Antibody Fv design against a bacterial SH3b domain

The target is an SH3b domain-containing protein from Alphaproteobacteria.

Target sequence: MRRLFATLLAVITLAPQTGHATADGPDAWRVTGVASDDVLNVRVGPGTAYFVIDALPHDARGVQMDICVPTVTRDQYFALGPADQAALNAYTPWCLVEWQGVQRGWVNRRFLTEDMD

The starting antibody Fv: VH: EVQLQESGPSLVKPSQTLSLTCSVTGDSIENARQSWIRKFPGNKLEYMGYIFDAEDIYYHPSLKSRISITRDTSKNQYYLQLNSVTTEDTATYYCARGILSYWGQGTSVTVSS VL: DIVLTQSPATLSVTPGDSVSLSCRASQSVSSKLHWYQQKSHESPRLLIKYASDRVSGIPSRFSGSGSGTDFTLSINSVETEDFGMYFCQQNIRLPYTFGGGTKLEIK

The predicted pose of the binder on its target:
């Protein structure tokens, strides 16, 4: 009799996070919101104060999202007062990504959408 | 097809502010980096900076103290302001977009008394 | 800043000749190197993106090669409309920089 595998729901994020793998297999992401004549800048850190080190094509698919910041645990989030929860939710998320099997760096989360089919 | 067009004065006096407009048609300026580049006499090209949105603006370090790049998305226009100009700012100014695949026709600006 | 050095400064050729233009970067730009043509009184025209990717509408006589620090633009059988200035440009690091240009002129 096999023990129930605990779902690894240890990651509690500030925002709803769907970038983690599901039972249907690893979620993949694609670049969105970038015109075909531009690229998505990849930076050495989470924000535009960090210099650009790489770029993804405007139509890149199969992007893997490792971690987004800022992040807090569920317990930390619910311990905050409403003003601090609002301030935390107002930060622009930045995510560390991999593409074509290589860690690339940090991108603004708004340029990533779920890569369906 | 995306098109860009510069407009503004062709003559500016030293110590004044150079103000240029880039009008974009064919796509929203929100969808790609919108850049300013200038070409000096002698064919030297200088990348001046870009705007993508309010949180993603870049200025060349040598210009950072006197350059401003802003936009008006409702007009699909973006703007260059270069303060305290000298004769060394005499150049042809281009707006460009994306990986610099689309360029305006350029506007010649002379800084002279 | 990444310095791009183009050579030669001037190429004087007869239509029908084949030529190669060089661009050397002061540090690796990977394949983030692009080639432009600028004719008199015109804006720059993107020819080759990412070292070797010819832009749609650019004649097949133009080709690009190289990676890292050494890049070449080749023009097979130069035509009269090809005379003008050629610039390389890198976009791996800000500020983006341009080479000093190669003037292609009629001999």
């Amino acid at each position: 009799m096999r023990r129930l595998f605990a779902t690894l729901l240890a990651v509690i994020t500030l925002a709803p996070q769907t970038g983690h793998a599901t039972a249907d297999g690893p979620d993949a992401w694609r670049v969105t919101g970038v015109a075909s004549d531009d690229v998505l800048n990849v930076r050495v850190g989470p924000g535009t104060a960090y210099f650009v080190i790489d770029a993804l094509p405007h139509d890149a698919r199969g992007v893997q999202m490792d971690i987004c910041v800022p992040t807090v645990t569920r317990d930390q989030y619910f311990a905050l007062g409403p003003a601090d929860q609002a301030a935390l939710n107002a930060y622009t998320p930045w995510c560390l990504v991999e593409w074509q099997g290589v860690q690339r760096g940090w991108v603004n989360r708004r340029f990533l959408t779920e890569d369906m089919d | 097809e995306v098109q860009l067009q510069e407009s503004g004065p062709s003559l500016v006096k030293p110590s004044q502010t150079l103000s240029l407009t880039c009008s974009v048609t064919g796509d929203s300026i929100e969808n790609a980096r919108q850049s300013w580049i200038r070409k000096f006499p002698g064919n030297k090209l200088e990348y001046m900076g870009y705007i993508f949105d309010a949180e993603d603006i870049y200025y060349h370090p040598s210009l950072k103290s006197r350059i401003s790049i802003t936009r008006d998305t409702s007009k699909n226009q973006y703007y260059l302001q270069l303060n305290s100009v000298t004769t060394e700012d005499t150049a042809t100014y281009y707006c460009a977009r994306g990986i610099l695949s689309y360029w305006g026709q350029g506007t010649s600006v002379t800084v002279s008394s | 800043d990444i310095v791009l050095t183009q050579s030669p400064a001037t190429l004087s050729v007869t239509p029908g000749d084949s030529v190669s233009l060089s661009c050397r970067a002061s540090q690796s730009v990977s394949s983030k190197l692009h080639w432009y043509q600028q004719k008199s009184h015109e804006s720059p025209r993107l020819l080759i993106k990412y070292a070797s990717d010819r832009v749609s509408g650019i004649p097949s006589r133009f080709s690009g090669s190289g990676s890292g620090t050494d890049f070449t633009l080749s023009i097979n059988s130069v035509e009269t409309e090809d005379f003008g200035m050629y610039f390389c440009q890198q976009n791996i690091r800000l500020p983006y920089t341009f080479g000093g240009g190669t003037k292609l002129e009629i001999k």

The site combines an acidic loop, Val34 to Val39, with strand residues Asn41, Arg43 and Ile53 to Ala55, and loop residues Thr48, Val52, Thr92, Arg110 and Phe111. Target residues carry no prefix, while H: and L: mark the antibody's heavy and light chains. Numbering is sequential along each chain, not by an antibody scheme.

All structures and binding outcomes here are computational estimates, and none has been measured. Each candidate is compared with the parent sequence, the best design so far.

1. H:Arg97 to Tyr and H:Ile99 to Arg in CDR-H3, with L:Arg93 to Trp in CDR-L3, are predicted to impair binding. In the parent, H:Arg97 forms a salt bridge with Asp37, H:Ile99 hydrogen-bonds to it backbone to backbone, and L:Arg93 grazes Val52. The candidate cannot be placed reliably, so no new contacts can be described and no single mutation blamed.

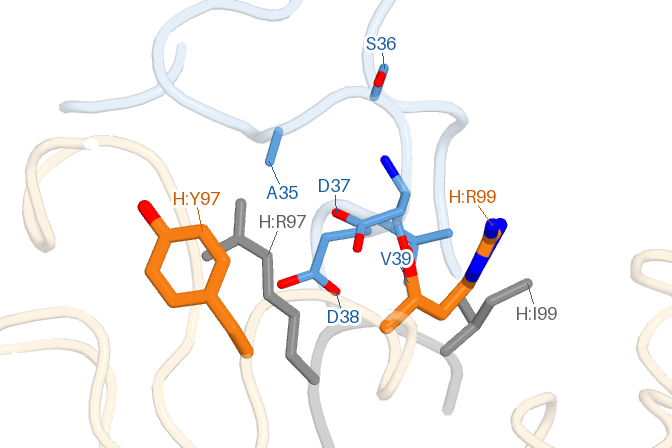
H:Ile99 to Arg and H:Arg97 to Tyr beside Ala35 to Val39, with old side chains gray, new ones orange and target residues blue. In every panel, a dashed line is a polar contact in that particular model; the description keeps to bonds found in a majority of the models.

2. L:Ile92 to Ser, in CDR-L3, underperforms in silico. The isoleucine only brushes Val52, and with the small polar serine the binding mode becomes uncertain. So marginal a contact does not explain the result.

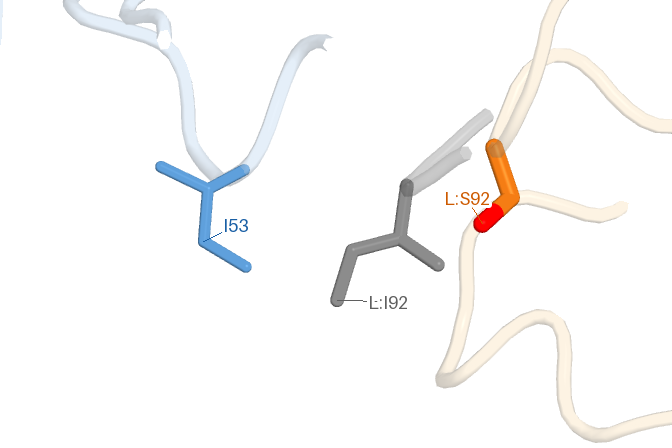
L:Ile92 to Ser, shown with Ile53.

3. H:Ala32 to Pro, in CDR-H1, is predicted to improve binding. Alanine rests against Asp38, whereas proline touches Ala35 and Asp38 only lightly. H:Asn31 loses its backbone hydrogen bond with Ala35, but H:Ser101 gains a hydrogen bond to Asp37 and L:Leu94 settles against Val52. Proline restricts the backbone, so the benefit may come from a loop shape that seats the whole Fv better. This candidate becomes the parent sequence.

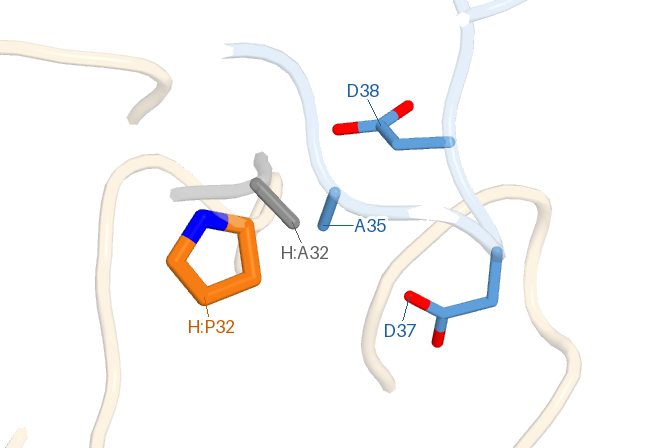
H:Ala32 to Pro, shown with Ala35, Asp37 and Asp38.

4. With H:Glu55 to Leu and H:Asp56 to Tyr in CDR-H2, plus H:Ser101 to Tyr in CDR-H3, the candidate underperforms badly in silico. The parent's H:Glu55 hydrogen-bonds to Thr48 and Thr92, H:Asp56 pairs with Arg43, and H:Ser101 bonds to Asp37. No dependable pose emerges. Greasier side chains plausibly suit these polar partners poorly, though their effects cannot be separated.

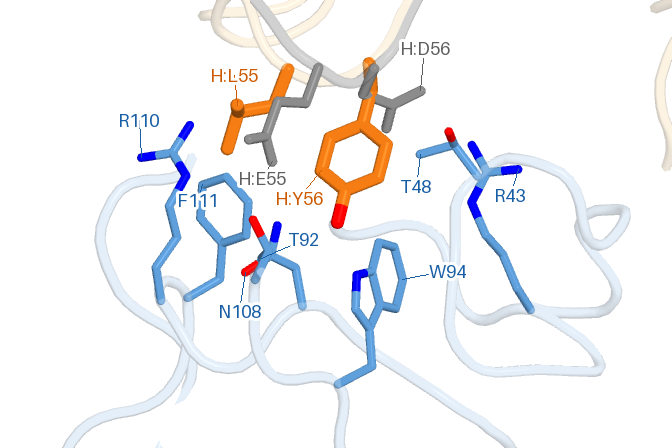
H:Asp56 to Tyr and H:Glu55 to Leu, overlaid on the parent's pose near Arg43, Thr48 and Thr92.

5. H:Arg97 to His is predicted to be beneficial. The salt bridge with Asp37 becomes a hydrogen bond, and H:Arg33 loses its backbone bond to Asp38. In exchange, H:Ile29 packs against Val34 and Ala35, and H:Ile99 against Asp37. The shorter histidine may let the acidic loop nestle closer, which suggests that fit can outweigh charge pairing. The mutation is carried forward.

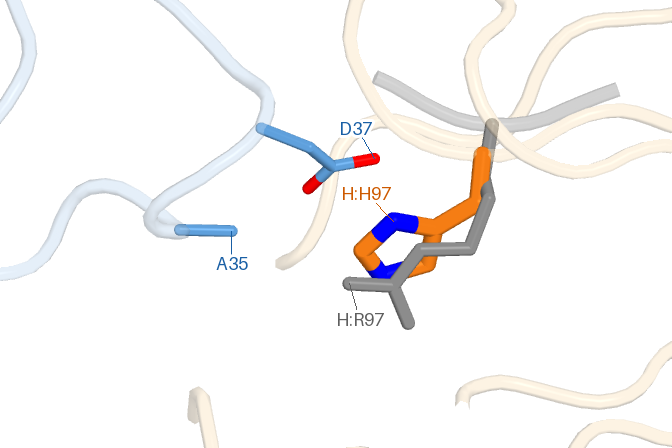
H:Arg97 to His, shown with Ala35 and Asp37.

6. H:Gly98 to Asn, in CDR-H3, is predicted to be strongly deleterious. Glycine hardly meets Asp37 and Asp38, while asparagine presses against both and hydrogen-bonds to the Asp37 backbone. H:Asn31 also gains a bond to the Gly33 backbone. However, the backbone bond between H:Ile99 and Asp37 disappears, along with the packing of H:Ile29. The added side chain probably displaces a close fit that glycine permits.

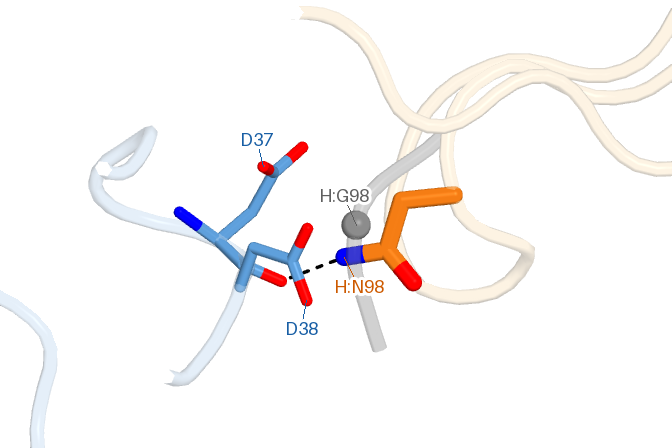
H:Gly98 to Asn, shown with Asp37 and Asp38.

7. H:Ser101 to Lys is predicted to impair binding. Serine both touches Asp37 and hydrogen-bonds to it. Lysine keeps only the packing and forms no salt bridge, despite its complementary charge. A short hydroxyl seems better placed for this carboxylate than an amine on a long, flexible chain.

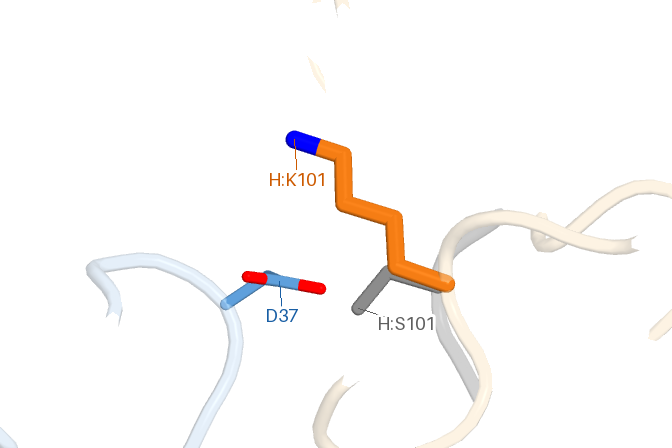
H:Ser101 to Lys, shown with Asp37.

8. The candidate carrying H:Glu55 to Tyr underperforms in silico. Glutamate hydrogen-bonds to Thr92 and, through its own backbone, to Thr48. Tyrosine makes neither bond and merely skims Thr48, perhaps because its rigid ring cannot present a polar group in the same place.

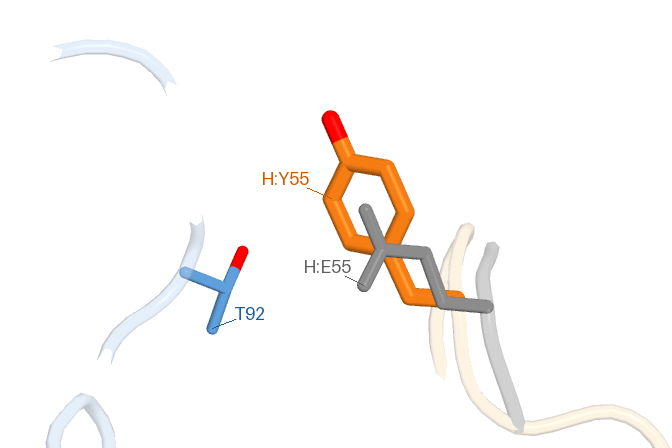
H:Glu55 to Tyr, shown with Thr92.

9. H:Asn31 to Asp and H:Arg33 to Gln in CDR-H1, with L:Ile92 to Asn, are predicted to impair binding severely. In the parent, H:Arg33 forms a salt bridge with Asp38 and bonds to the Val39 backbone, H:Asn31 grazes Arg110, and L:Ile92 has no lasting contact. The new complex is too uncertain to read. Removing a positive charge and adding a negative one near an acidic loop is a plausible cause, but neither change is isolated.

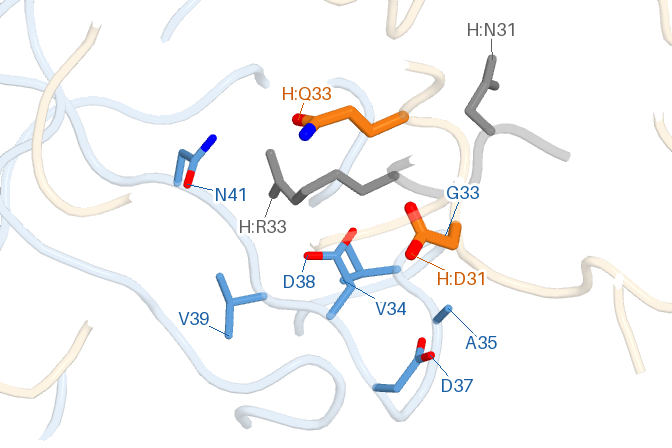
H:Arg33 to Gln and H:Asn31 to Asp, shown with Ala35, Asp37, Asp38, Val39 and Asn41.

10. Combining H:His97 to Arg, L:Val55 to Leu in CDR-L2 and L:Tyr96 to Arg in CDR-L3 is predicted to be highly deleterious. The histidine that bonds to Asp37 is gone, and no trustworthy pose shows what replaces it. Neither light-chain position touches the target steadily in the parent. The result agrees with the earlier preference for histidine, although the light-chain mutations may contribute indirectly.

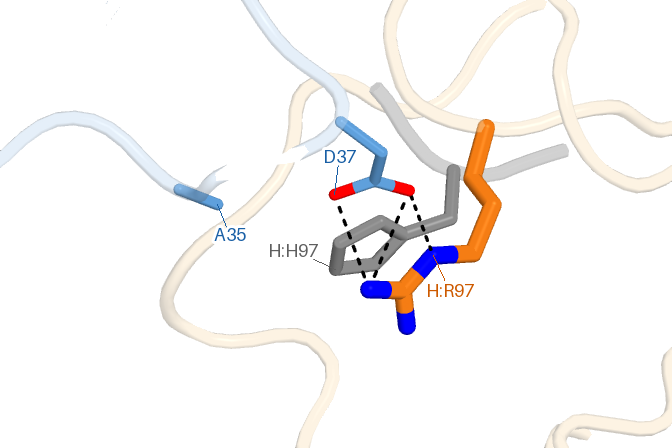
H:His97 to Arg, shown with Ala35 and Asp37.

11. H:Glu55 to Gln is predicted to be neutral, and the parent sequence stays. Glutamine retains the hydrogen bond to Thr92, though the backbone bond to Thr48 is lost. Set beside the tyrosine result, this suggests that the position needs a flexible polar side chain of about this length, and that the charge is dispensable.

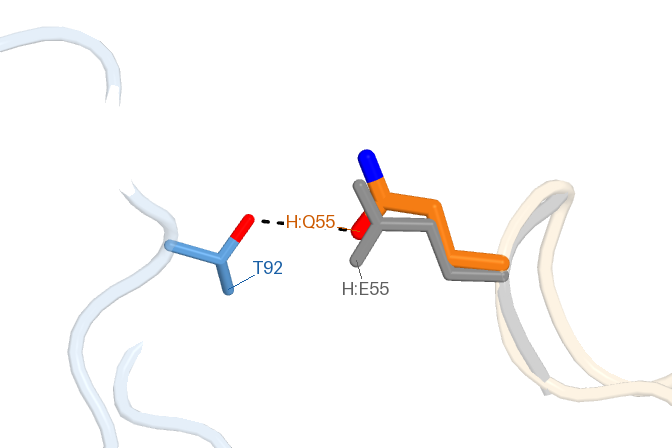
H:Glu55 to Gln, shown with Thr92.

12. With H:Asn31 to Ser, H:Ile99 to Leu and L:Val55 to Phe, the candidate outperforms its parent in silico. Leucine keeps the backbone bond with Asp37 and the packing on Asp37 and Asp38, and also reaches Val39. H:Ser31 brushes Ala35 where asparagine brushed Arg110, and L:Phe55, like valine, makes no steady contact. H:Glu30 now lies against Ala35 and hydrogen-bonds to the backbone and side chain of Ser36, while H:Ile29 loses its packing and H:Tyr50 its bond to Arg43. A fuller grip on the acidic loop may explain the gain, but no one mutation can take the credit. All three enter the parent sequence.

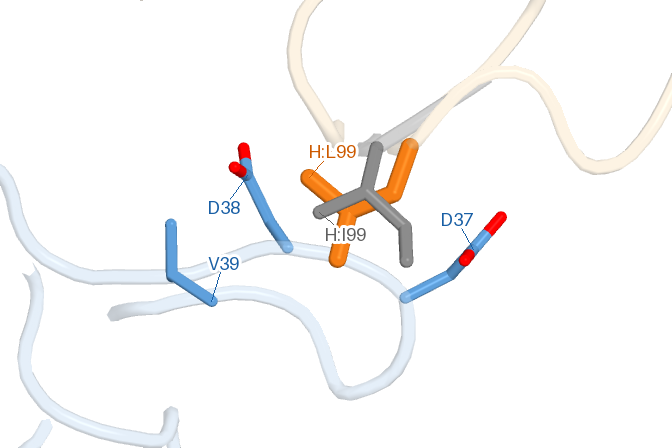
H:Ile99 to Leu, shown with Asp37, Asp38 and Val39.

13. H:Arg33 to Tyr, H:Leu99 to Gly and L:Lys32 to His in CDR-L1 together underperform by a wide margin in silico. The parent's H:Arg33 engages Asp38, Val39 and Asn41, H:Leu99 covers Asp37 to Val39, and L:Lys32 forms a salt bridge with Asp54. The candidate finds no convincing pose, plausibly because it gives up charge pairing and packing at once.

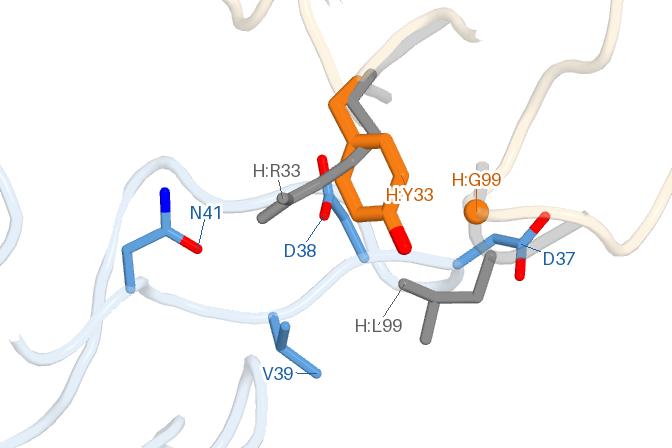
H:Arg33 to Tyr and H:Leu99 to Gly, overlaid on the parent's pose near Asp37, Asp38, Val39 and Asn41.

14. For H:Glu30 to Leu in CDR-H1, H:Asp53 to Trp in CDR-H2 and H:Ser101 to His, a large loss of binding is predicted. The original residues bond to Ser36, Arg110 and Asp37, respectively. Leucine has no polar side-chain group, tryptophan has no charge to offer Arg110, and histidine is much bulkier than serine. Any of these could matter, as the new pose is unresolved.

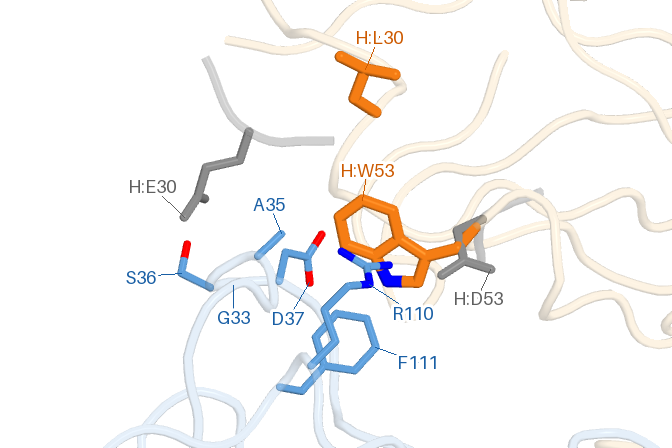
H:Glu30 to Leu and H:Asp53 to Trp, overlaid on the parent's pose near Ala35, Ser36, Arg110 and Phe111.

15. H:Ser31 to Asn, H:Pro32 to Ala and H:His97 to Arg, all returns to starting residues, are predicted to impair binding sharply. H:Asn31 regains its backbone bond with Ala35, H:Arg97 restores the salt bridge to Asp37 where histidine now makes only glancing contact, and H:Tyr102 packs against Asp37. Yet H:Ala32 touches only Asp38, whereas proline also covers Ala35, and H:Glu30 lets go of Ala35 and Ser36. The recovered contacts apparently cannot replace that arrangement of CDR-H1.

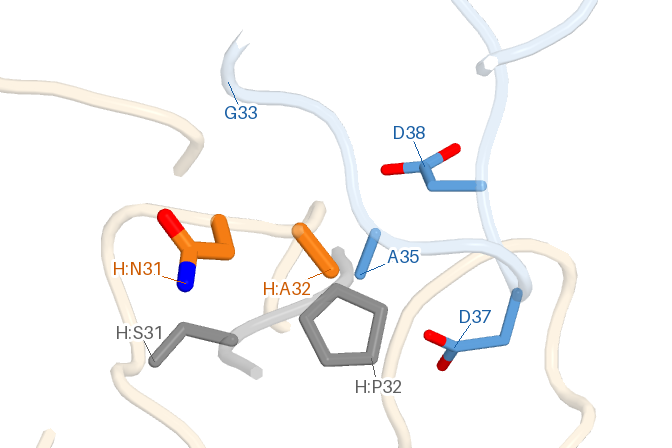
H:Pro32 to Ala and H:Ser31 to Asn, shown with Gly33, Ala35, Asp37 and Asp38.

16. The combination of H:Pro32 to Val, H:Asp56 to Asn and H:Leu99 to Phe underperforms markedly in silico. In the parent, H:Pro32 and H:Leu99 lie against the acidic loop, and H:Asp56 engages Asn41, Arg43 and Thr48. The candidate has no reliable placement. A looser backbone, a lost charge and an oversized ring are all possible reasons.

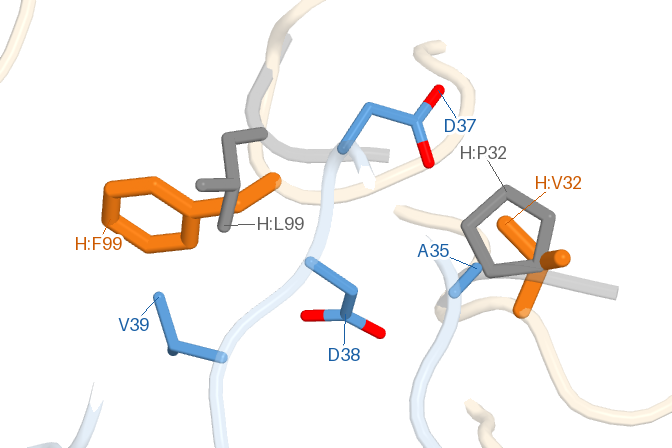
H:Leu99 to Phe and H:Pro32 to Val, shown with Ala35, Asp37, Asp38 and Val39.

The best design overall is candidate 12, which has a confidently modelled interface and far outperforms the start in silico. It carries H:Asn31 to Ser, H:Ala32 to Pro, H:Arg97 to His, H:Ile99 to Leu and L:Val55 to Phe.

Final sequence: VH: EVQLQESGPSLVKPSQTLSLTCSVTGDSIESPRQSWIRKFPGNKLEYMGYIFDAEDIYYHPSLKSRISITRDTSKNQYYLQLNSVTTEDTATYYCAHGLLSYWGQGTSVTVSS VL: DIVLTQSPATLSVTPGDSVSLSCRASQSVSSKLHWYQQKSHESPRLLIKYASDRFSGIPSRFSGSGSGTDFTLSINSVETEDFGMYFCQQNIRLPYTFGGGTKLEIK

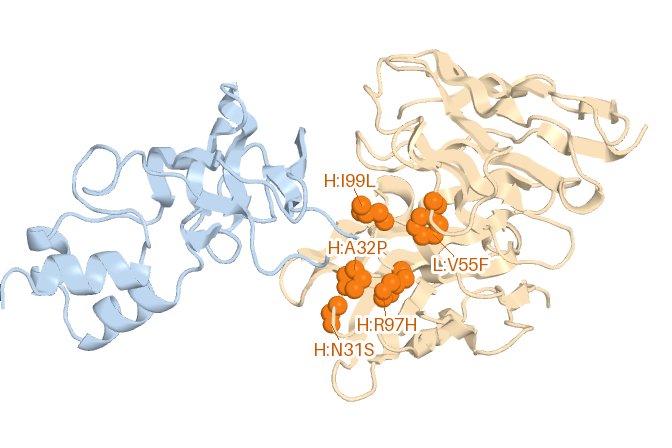
The whole final complex, with the target pale blue, the binder pale orange and side chains that differ from the start as orange spheres.

The predictions favor a close grip on the target's Ala35 to Val39 loop. Single mutations support proline at H:32, histidine over arginine at H:97, glycine at H:98 and a short hydroxyl at H:101. They also support a flexible polar residue, glutamate or glutamine, at H:55 near Thr48 and Thr92.

Other preferences rest on modelled contacts and combined mutations: H:Glu30 bonding to Ser36, H:Arg33 pairing with Asp38, and aliphatic H:Leu99 lying along Asp37 to Val39. Beyond the loop, H:Asp53 and H:Asp56 meet Arg110 and Arg43, H:Tyr50 bonds to Asn41, and L:Lys32 pairs with Asp54. H:Phe52 and L:Leu94 supply nonpolar packing against Phe111 and Val52.

The predictions argue against crowding H:98, putting serine at L:92, replacing polar contacts with bulky hydrophobic residues, or placing long positive side chains at H:97 and H:101 simply because Asp37 is negative.